Single swaps in a minibinder against an archaeal Rieske protein

Target, an archaeal Rieske (2Fe-2S) protein: MTKIFLANYEEIPENGIKKIDFGGRPSIIIKYKGRIFAYIDVCTHLGGPLNLDNDVLRCEWHDSTFDVITGKAKSGPAPKDSKLIRLPVIIEEGKIYYVYEE

Starting minibinder, 89 residues: QEVSEDALRRVERILRAAAAGGKPKELYEKMEELAEEIGAERFSKAFIRVAARLLEEELKARGVSEEEVRREVENEKMFLYPLFWTLNQ

Folding the sequences together gives this model.
């Protein structure tokens, strides 16, 4: 298992979002109900950036919305049942890591 | 879950055809057929390995520095792993 540090858990406010660079790609980290979710910051419609709007991720370009927990498209022009590219994470000692197995 | 040399060769053919402007529908169909045959996880590993190697070859052919080649190849893999993780869920 490979771990790549993304951010400190404490620096992300509850119901907040942090924009990061992940390997040259814009990405987001969300704290929602104390849990951390991370995605590549690319709407499935035309690639627009996302922001947190209460309990959904909303694209800034054409208002597609996505479920914060699953990344699945909920409303708007994004293709039905499409989903955001997820960065699976763990939290160790207050640090958020992206993890993958080669 | 070892990836066979045959799987690597078949993925390479698909990816080279895509780079040469091959027909997207036919290429997607061949990828789906291979993924069904060897399983999504093995297909994903084969795809990532071949894609990384082909990118490395292209950058070296263009005279890109070894340090920059390593960085660009790692960035590509950092994208492909979460992409396939998402698709395989």
């Amino acid at each position: 298992m490979t771990k790549i540090f993304l951010a400190n858990y404490e620096e992300i406010p509850e119901n907040g979002i942090k924009k990061i660079d992940f390997g040259g790609r814009p990405s987001i980290i969300i704290k929602y109900k104390g849990r951390i979710f991370a995605y590549i910051d690319v709407c499935t419609h035309l690639g627009g950036p996302l922001n947190l709007d209460n309990d959904v991720l909303r694209c800034e370009w054409h208002d597609s919305t996505f479920d914060v927990i699953t990344g699945k498209a909920k409303s708007g022009p994004a293709p039905k049942d499409s989903k955001l590219i997820r960065l699976p994470v763990i939290i160790e000692e207050g640090k958020i890591y992206y993890v993958y197995e080669e | 879950q070892e990836v066979s040399e045959d799987a690597l060769r078949r993925v390479e053919r698909i990816l080279r055809a895509a780079a040469a402007g091959g027909k997207p529908k036919e290429l997607y169909e061949k990828m789906e057929e291979l993924a069904e045959e060897i399983g999504a996880e093995r297909f994903s590993k084969a795809f990532i390995r071949v894609a990384a190697r082909l990118l490395e070859e292209e950058l070296k052919a263009r005279g890109v520095s070894e340090e920059e080649v390593r960085r660009e190849v790692e960035n590509e893999k950092m994208f492909l792993y979460p992409l396939f993780w998402t698709l395989n869920q």

The site combines strand residues of the target (Ile4, Phe22, Arg25, Tyr98, Tyr100) with loop residues (Gly23, Gly24, Lys83 to Pro88, Glu101, Glu102). The binder meets it with helix 4, initially through Asn75, Met78, Phe79, Tyr81, Pro82, Leu83, Trp85 and Thr86. All structures and binding effects here are model predictions, and none is an experimental result. Each design makes one swap in the parent, meaning the best binder so far, and is compared with it.

Glu74Arg, in helix 4, is a probable improvement in binding. The binder's Glu74 only grazes target Tyr100, and the arginine makes no lasting contact, so direct contacts do not explain the gain. Reversing the charge may suit a site that includes the target's acidic tail, Glu101 and Glu102. This design becomes the parent.

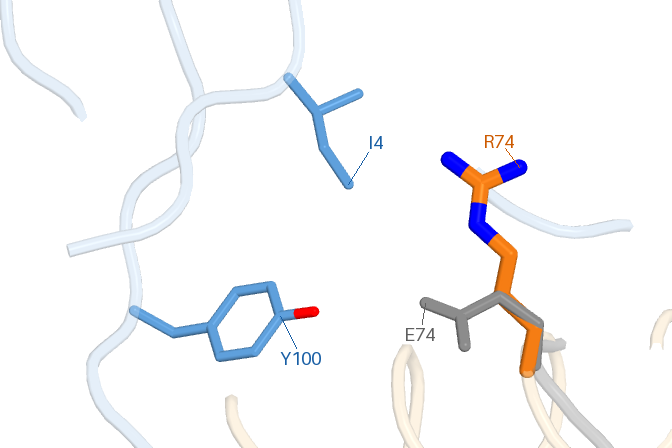
Glu74Arg with target Ile4 and Tyr100; in the close-ups, the old side chain is gray, the new one orange and target residues blue. Only one of the repeated predictions is pictured each time, with dashes for its possible hydrogen bonds; the discussion ignores those that don't recur across predictions.

All told, the Trp85His variant is predicted to bind the target more weakly. The binder's Trp85 rests against target Arg86 and Pro88, and with histidine the complex cannot be modelled reliably. Broad aromatic faces pair well with arginine and proline, and the smaller, more polar imidazole may be a poor substitute. Trp85 stays.

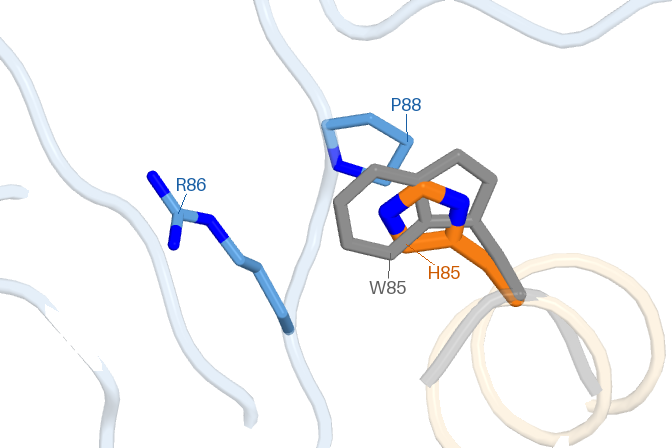
Trp85His with target Arg86 and Pro88.

Once Phe79Tyr is made, the binder is expected to grip the target more loosely than the parent does. Phe79 lies against target Arg25 and Ile85, whereas the tyrosine variant has no dependable binding geometry. The swap adds only a hydroxyl, and no contacts are available to show why this parent tolerates it poorly. Phe79 is retained.

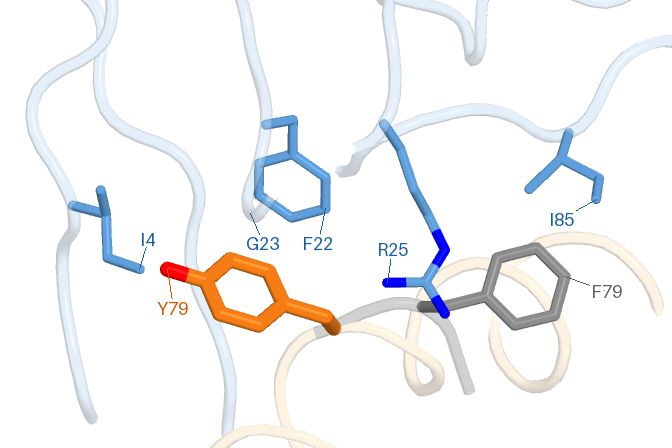
Phe79Tyr with target Ile4, Phe22, Gly23, Arg25 and Ile85.

If Leu55Phe is tested, it should come out level with the parent. Position 55 is in helix 3, and neither side chain keeps contact with the target. A salt bridge appears elsewhere, between binder Glu76 and target Arg25, but brings no net predicted benefit. The swap is not carried forward.

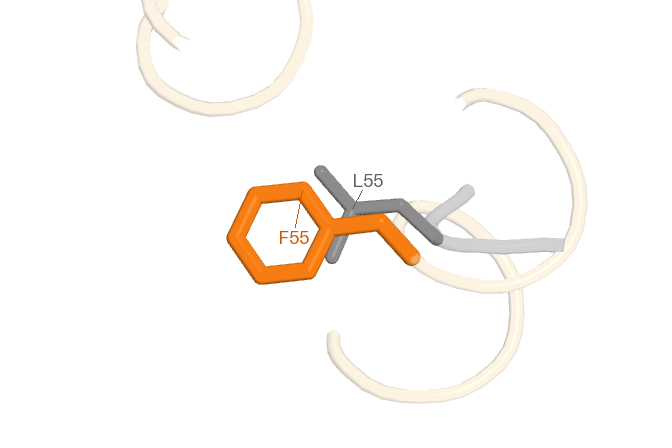
Leu55Phe, with no target residue near enough to draw.

Pro82Ala is likely to be highly beneficial for binding relative to the parent. Pro82 sits against target Leu87 and Tyr98. Alanine gives up Leu87 but still meets Tyr98, which now hydrogen-bonds with the binder's backbone at both positions 82 and 78. Binder Asn75 also gains a hydrogen bond to the backbone of target Gly23, and Glu76 pairs with target Arg25, while Met78 loses contact with Gly23. Proline lacks an amide hydrogen and distorts helices, so its replacement plausibly lets helix 4 settle against the site with its backbone available to Tyr98. This design becomes the parent.

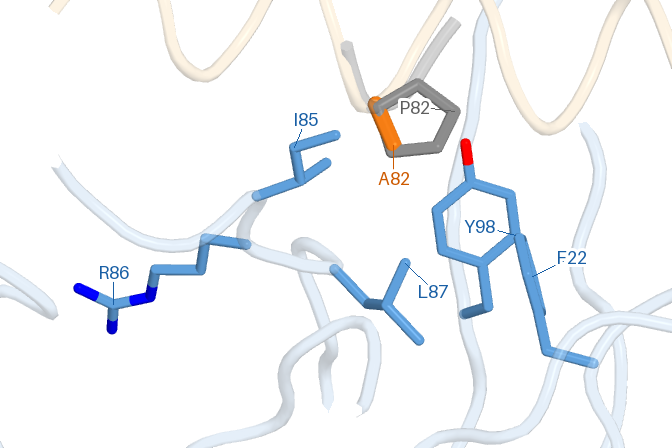
Pro82Ala with target Phe22, Ile85, Arg86, Leu87 and Tyr98.

Phe79Tyr, made now in the Ala82 parent, is a probable wash. Tyrosine lies against target Arg25 and Ile85 just as phenylalanine does, and its hydroxyl finds no partner on the target. The earlier penalty therefore seems to depend on the background, perhaps because the Pro82 complex is more easily upset. The parent keeps Phe79.

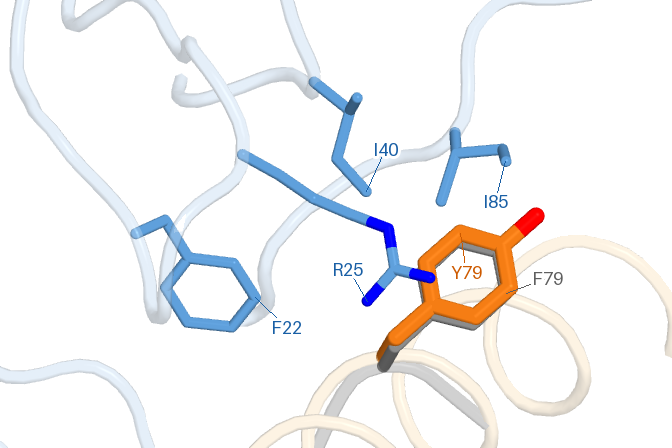
Phe79Tyr with target Phe22, Arg25, Ile40 and Ile85.

The Met78Asn variant is computed to bind more weakly overall. Met78 touches three aromatic residues of the target, Phe22, Tyr98 and Tyr100. Asparagine keeps the first two, along with the backbone hydrogen bond to Tyr98, but does not reach Tyr100. Binder Ala82 also loses its hydrogen bond to Tyr98, and Tyr81 parts from target Glu101. A short polar amide probably fills this aromatic patch less well than the long, flexible, nonpolar methionine, which stays.

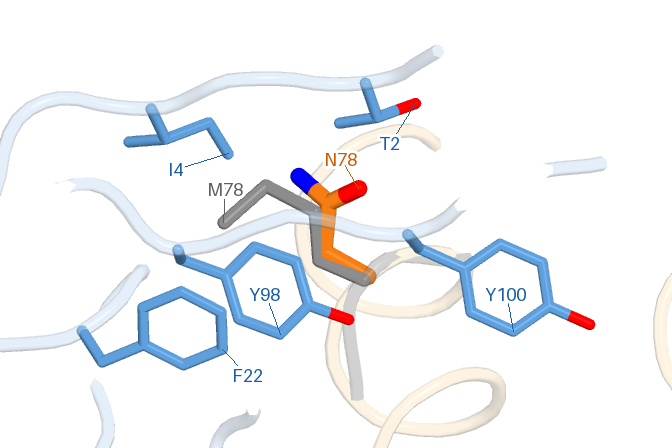
Met78Asn with target Ile4, Phe22, Tyr98 and Tyr100.

With Tyr81Arg in place, the modelled grip on the target is looser than the parent's. Tyr81 lies against target Tyr100 and Glu101. Arginine touches Tyr100 and hydrogen-bonds to it, but forms no salt bridge with the acidic tail. Meanwhile binder Met78 loses its packing against target Tyr98 and Tyr100, and Ala82 loses its hydrogen bond to Tyr98. The new bond at the edge apparently does not repay these losses at the center, and the swap is dropped.

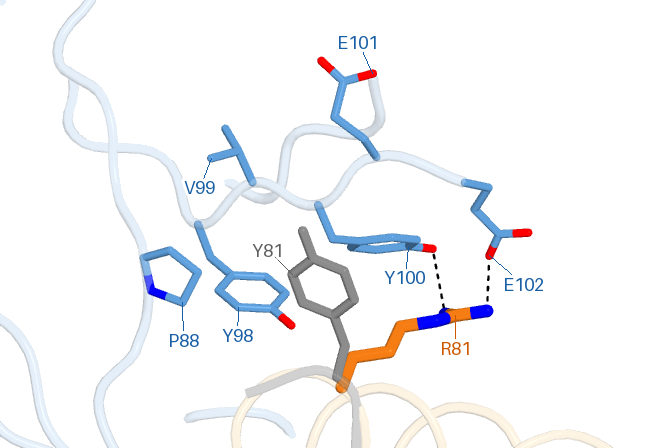
Tyr81Arg with target Tyr98, Tyr100, Glu101 and Glu102.

Ala82Arg should come out far behind the parent in a test of binding. Alanine fits against target Tyr98 and hydrogen-bonds to it through the backbone, whereas arginine yields no reliable model of the complex. A long, charged side chain presumably cannot be housed in this close, largely nonpolar spot. Ala82 is kept.

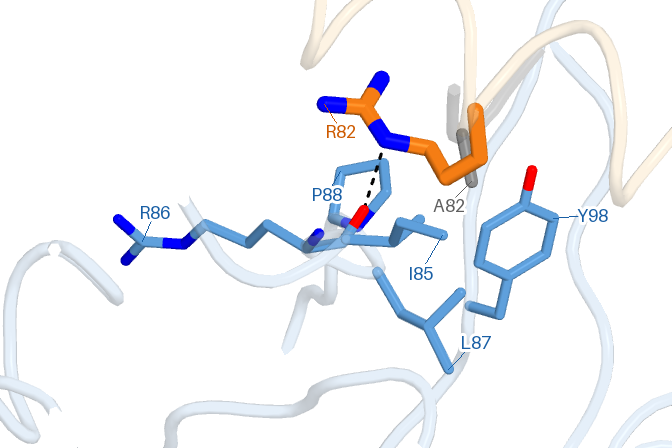
Ala82Arg with target Ile85, Arg86, Leu87, Pro88 and Tyr98.

Ala82Gly is likely to be strongly detrimental to binding. Glycine preserves the backbone hydrogen bond to target Tyr98 but loses the packing against it, and a new contact between binder Phe79 and target Ile40 does not compensate. The hydrogen bond alone is evidently insufficient. Alanine's methyl group probably both fills a small space and steadies a helix that glycine makes more flexible. The parent is unchanged.

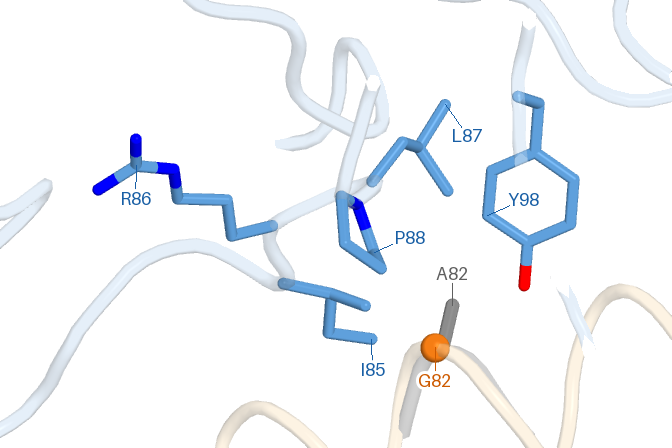
Ala82Gly with target Ile85, Arg86, Leu87, Pro88 and Tyr98.

For binding to the target, Tyr81Trp is a probable wash. Tryptophan keeps the tyrosine's contacts with target Tyr100 and Glu101, reaches Met1 and hydrogen-bonds to the backbone of Val99. Binder Lys45 also forms a salt bridge with target Glu101. These additions involve the ends of the target chain, where mobility and exposure to water may limit their value. Tyr81 stays.

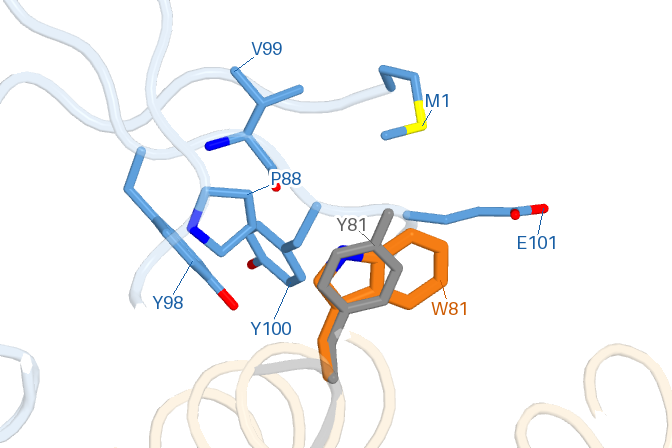
Tyr81Trp with target Met1, Val99, Tyr100 and Glu101.

On balance, the Trp85Tyr variant is predicted to bind no differently from the parent. Tyrosine covers target Arg86 and Pro88, as tryptophan does. Together with the histidine result, this suggests that a sizeable aromatic face is enough here, although histidine was tried in an earlier parent. Trp85 is retained.

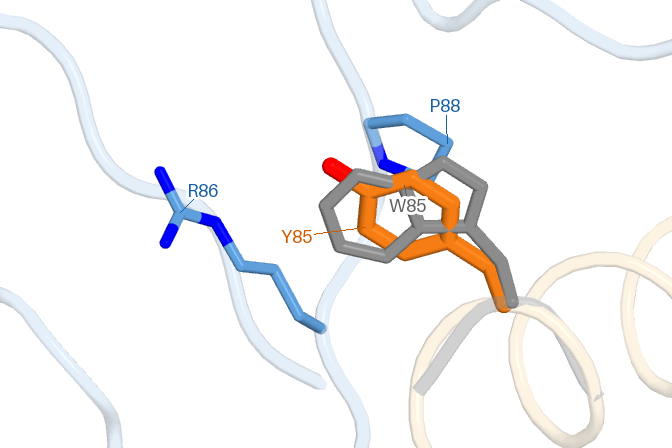
Trp85Tyr with target Arg86 and Pro88.

Once Tyr81His is made, the binder is expected to hold the target about as tightly as the parent does. Histidine stays against target Tyr100 and lets go of Glu101. Tyrosine, tryptophan and histidine thus perform alike where arginine falls short, which implies that a ring against Tyr100 matters more than ring size or contact with the tail. The swap is not adopted.

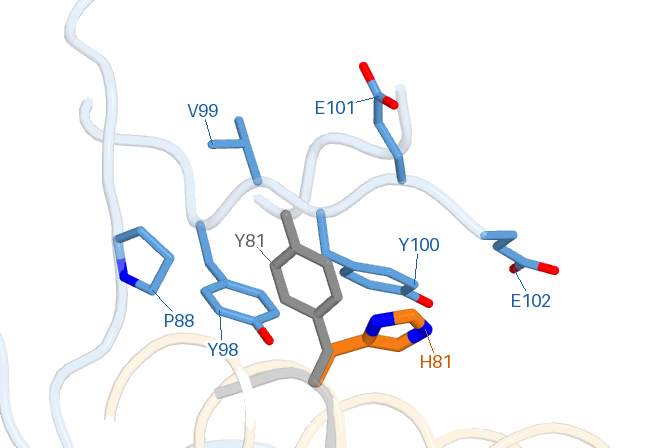
Tyr81His with target Tyr98, Tyr100, Glu101 and Glu102.

If tested, Ala82Leu should fall far behind the parent. Leucine keeps both the packing and the backbone hydrogen bond with target Tyr98, and also reaches Phe22, Ile40, Ile85 and Leu87. However, binder Met78 comes away from target Tyr98 and Tyr100, and the salt bridge from binder Glu76 to target Arg25 breaks, while Tyr81 picks up target Glu102. The larger side chain seems to win its contacts by displacing the rest of the helix. Ala82 stays.

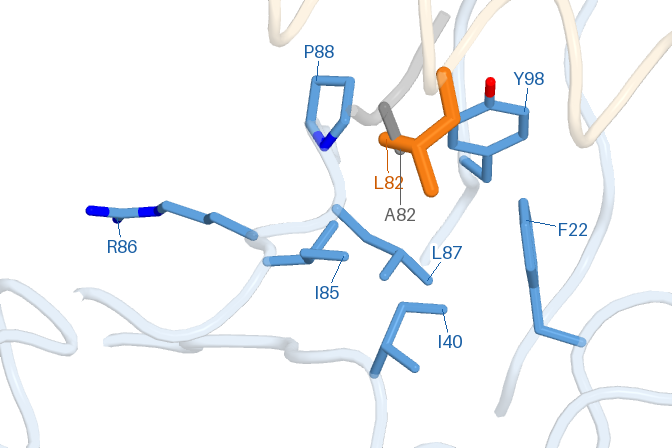
Ala82Leu with target Phe22, Ile40, Ile85, Leu87 and Tyr98.

Lys77Arg is likely neutral for binding relative to the parent. Lys77, in helix 4, has no persistent contact with the target in this parent, and arginine only brushes target Glu102. The swap conserves the positive charge at the rim of the site and seems to add little else, so Lys77 remains.

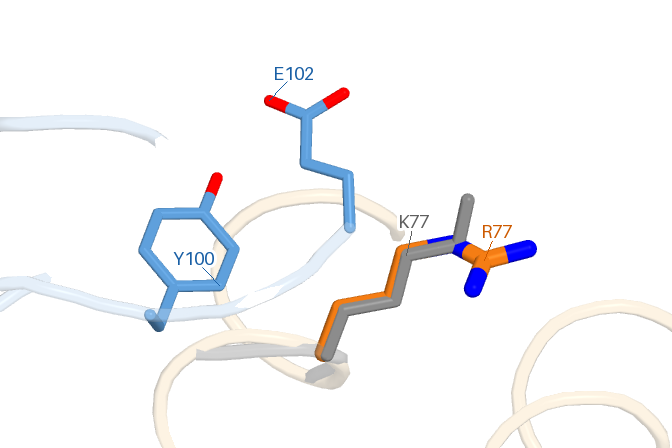
Lys77Arg with target Tyr100 and Glu102.

Arg74Gly is a probable impairment of binding. In the current parent, Arg74 makes glancing contact with target Ile4 and Tyr100. Glycine makes none, and the hydrogen bond between binder Ala82 and target Tyr98 disappears two helical turns away. Arginine's advantage over both glutamate and glycine may reflect its positive charge, with glycine also weakening the helix. Arg74 is kept.

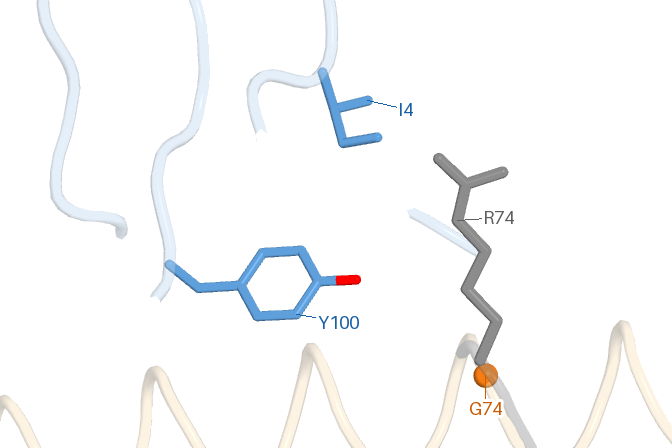
Arg74Gly with target Ile4 and Tyr100.

Taken as a whole, the Ala52Leu variant is predicted to bind more strongly. Position 52 is in helix 3, and neither residue holds a contact with the target. The changes appear along helix 4, where Lys77 now rests on target Tyr100, Met78 leaves that residue, and Tyr81 moves from target Glu101 to Glu102. Leucine may alter packing within the binder and thereby the placement of helix 4, but the contacts do not establish the cause. This design becomes the parent.

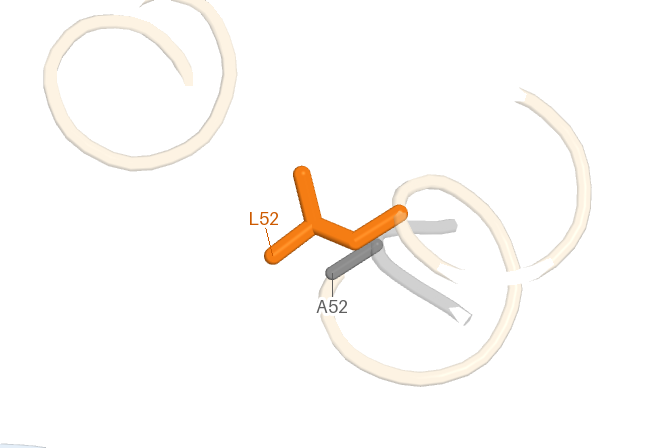
Ala52Leu, with no target residue near enough to draw.

With Phe79Tyr made in the Leu52 parent, the modelled grip is about as tight as before. Either ring lies against target Arg25 and Ile85. In both Ala82 backgrounds, then, the hydroxyl appears to be tolerated without contributing, and Phe79 stays.

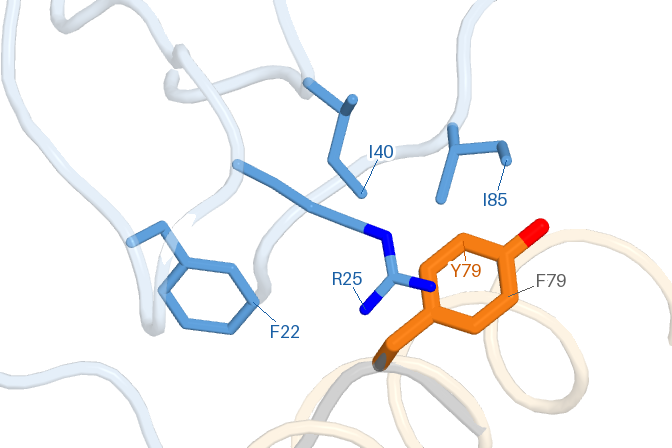
Phe79Tyr with target Phe22, Arg25, Ile40 and Ile85.

Ala82Val should come out far behind the parent if binding is tested. Like leucine, valine adds target Phe22, Ile40, Ile85 and Leu87 to the contact with Tyr98. Yet the backbone hydrogen bonds to Tyr98 from binder positions 78 and 82 are both lost, and Lys77 leaves target Tyr100, while Met78 regains target Gly23. Even this modest increase in bulk seems to crowd the site, and a beta-branched side chain is also less suited to a helix. The swap is discarded.

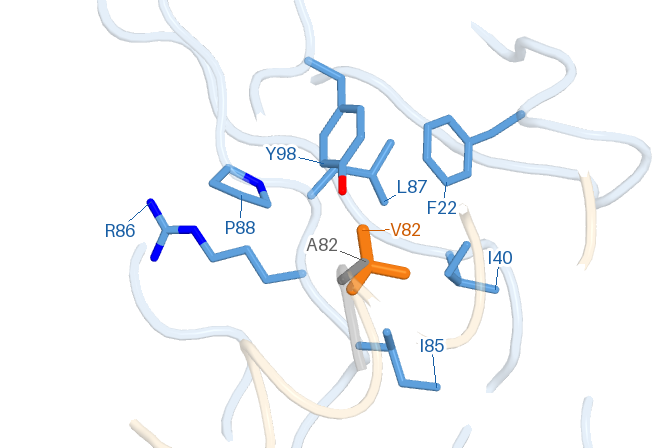
Ala82Val with target Phe22, Ile40, Ile85, Leu87 and Tyr98.

The best design overall carries Ala52Leu, Glu74Arg and Pro82Ala. It is predicted to bind far better than the starting minibinder, and its interface is modelled with confidence.

Final sequence: QEVSEDALRRVERILRAAAAGGKPKELYEKMEELAEEIGAERFSKAFIRVALRLLEEELKARGVSEEEVRREVRNEKMFLYALFWTLNQ

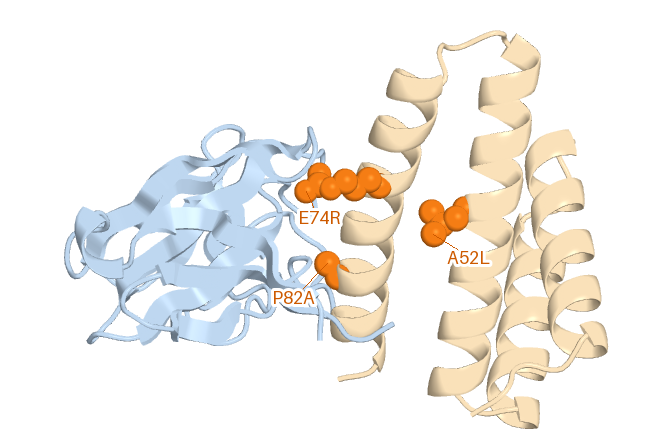
The final complex, with the target in pale blue, the binder in pale orange and the side chains that differ from the start as orange spheres.

For this target, the predictions favor a regular helix that approaches target Tyr98 closely enough to hydrogen-bond with it through the backbone at binder positions 78 and 82. Position 82 is the most demanding of those varied, with alanine far ahead of proline, glycine, valine, leucine and arginine. Position 78 favors a long nonpolar side chain, with methionine lying against target Ile4, Phe22 and Tyr98. Aromatic rings suit three flanking positions: phenylalanine or, alongside Ala82, tyrosine at 79 against target Arg25 and Ile85; tyrosine, tryptophan or histidine at 81 against target Tyr100; and tryptophan or tyrosine at 85 against target Arg86 and Pro88.

Around this center, the modelled binder uses Asn75 to hydrogen-bond with the backbone of target Gly23, and Glu76 and Lys77 to form salt bridges with target Arg25 and Glu102, respectively. Binder Leu83 touches target Ile85, and Thr86 hydrogen-bonds with target Lys83 and the backbone of Arg86. Of these binder positions only 77 is varied, so the requirements of the others remain open. Arginine at 74 and leucine at 52 are favored despite making no firm contact with the target. The predictions argue against any tested departure from alanine at 82, asparagine at 78, arginine at 81, histidine at 85 and glutamate or glycine at 74, and against adding contacts at the expense of the helix's close fit to target Tyr98.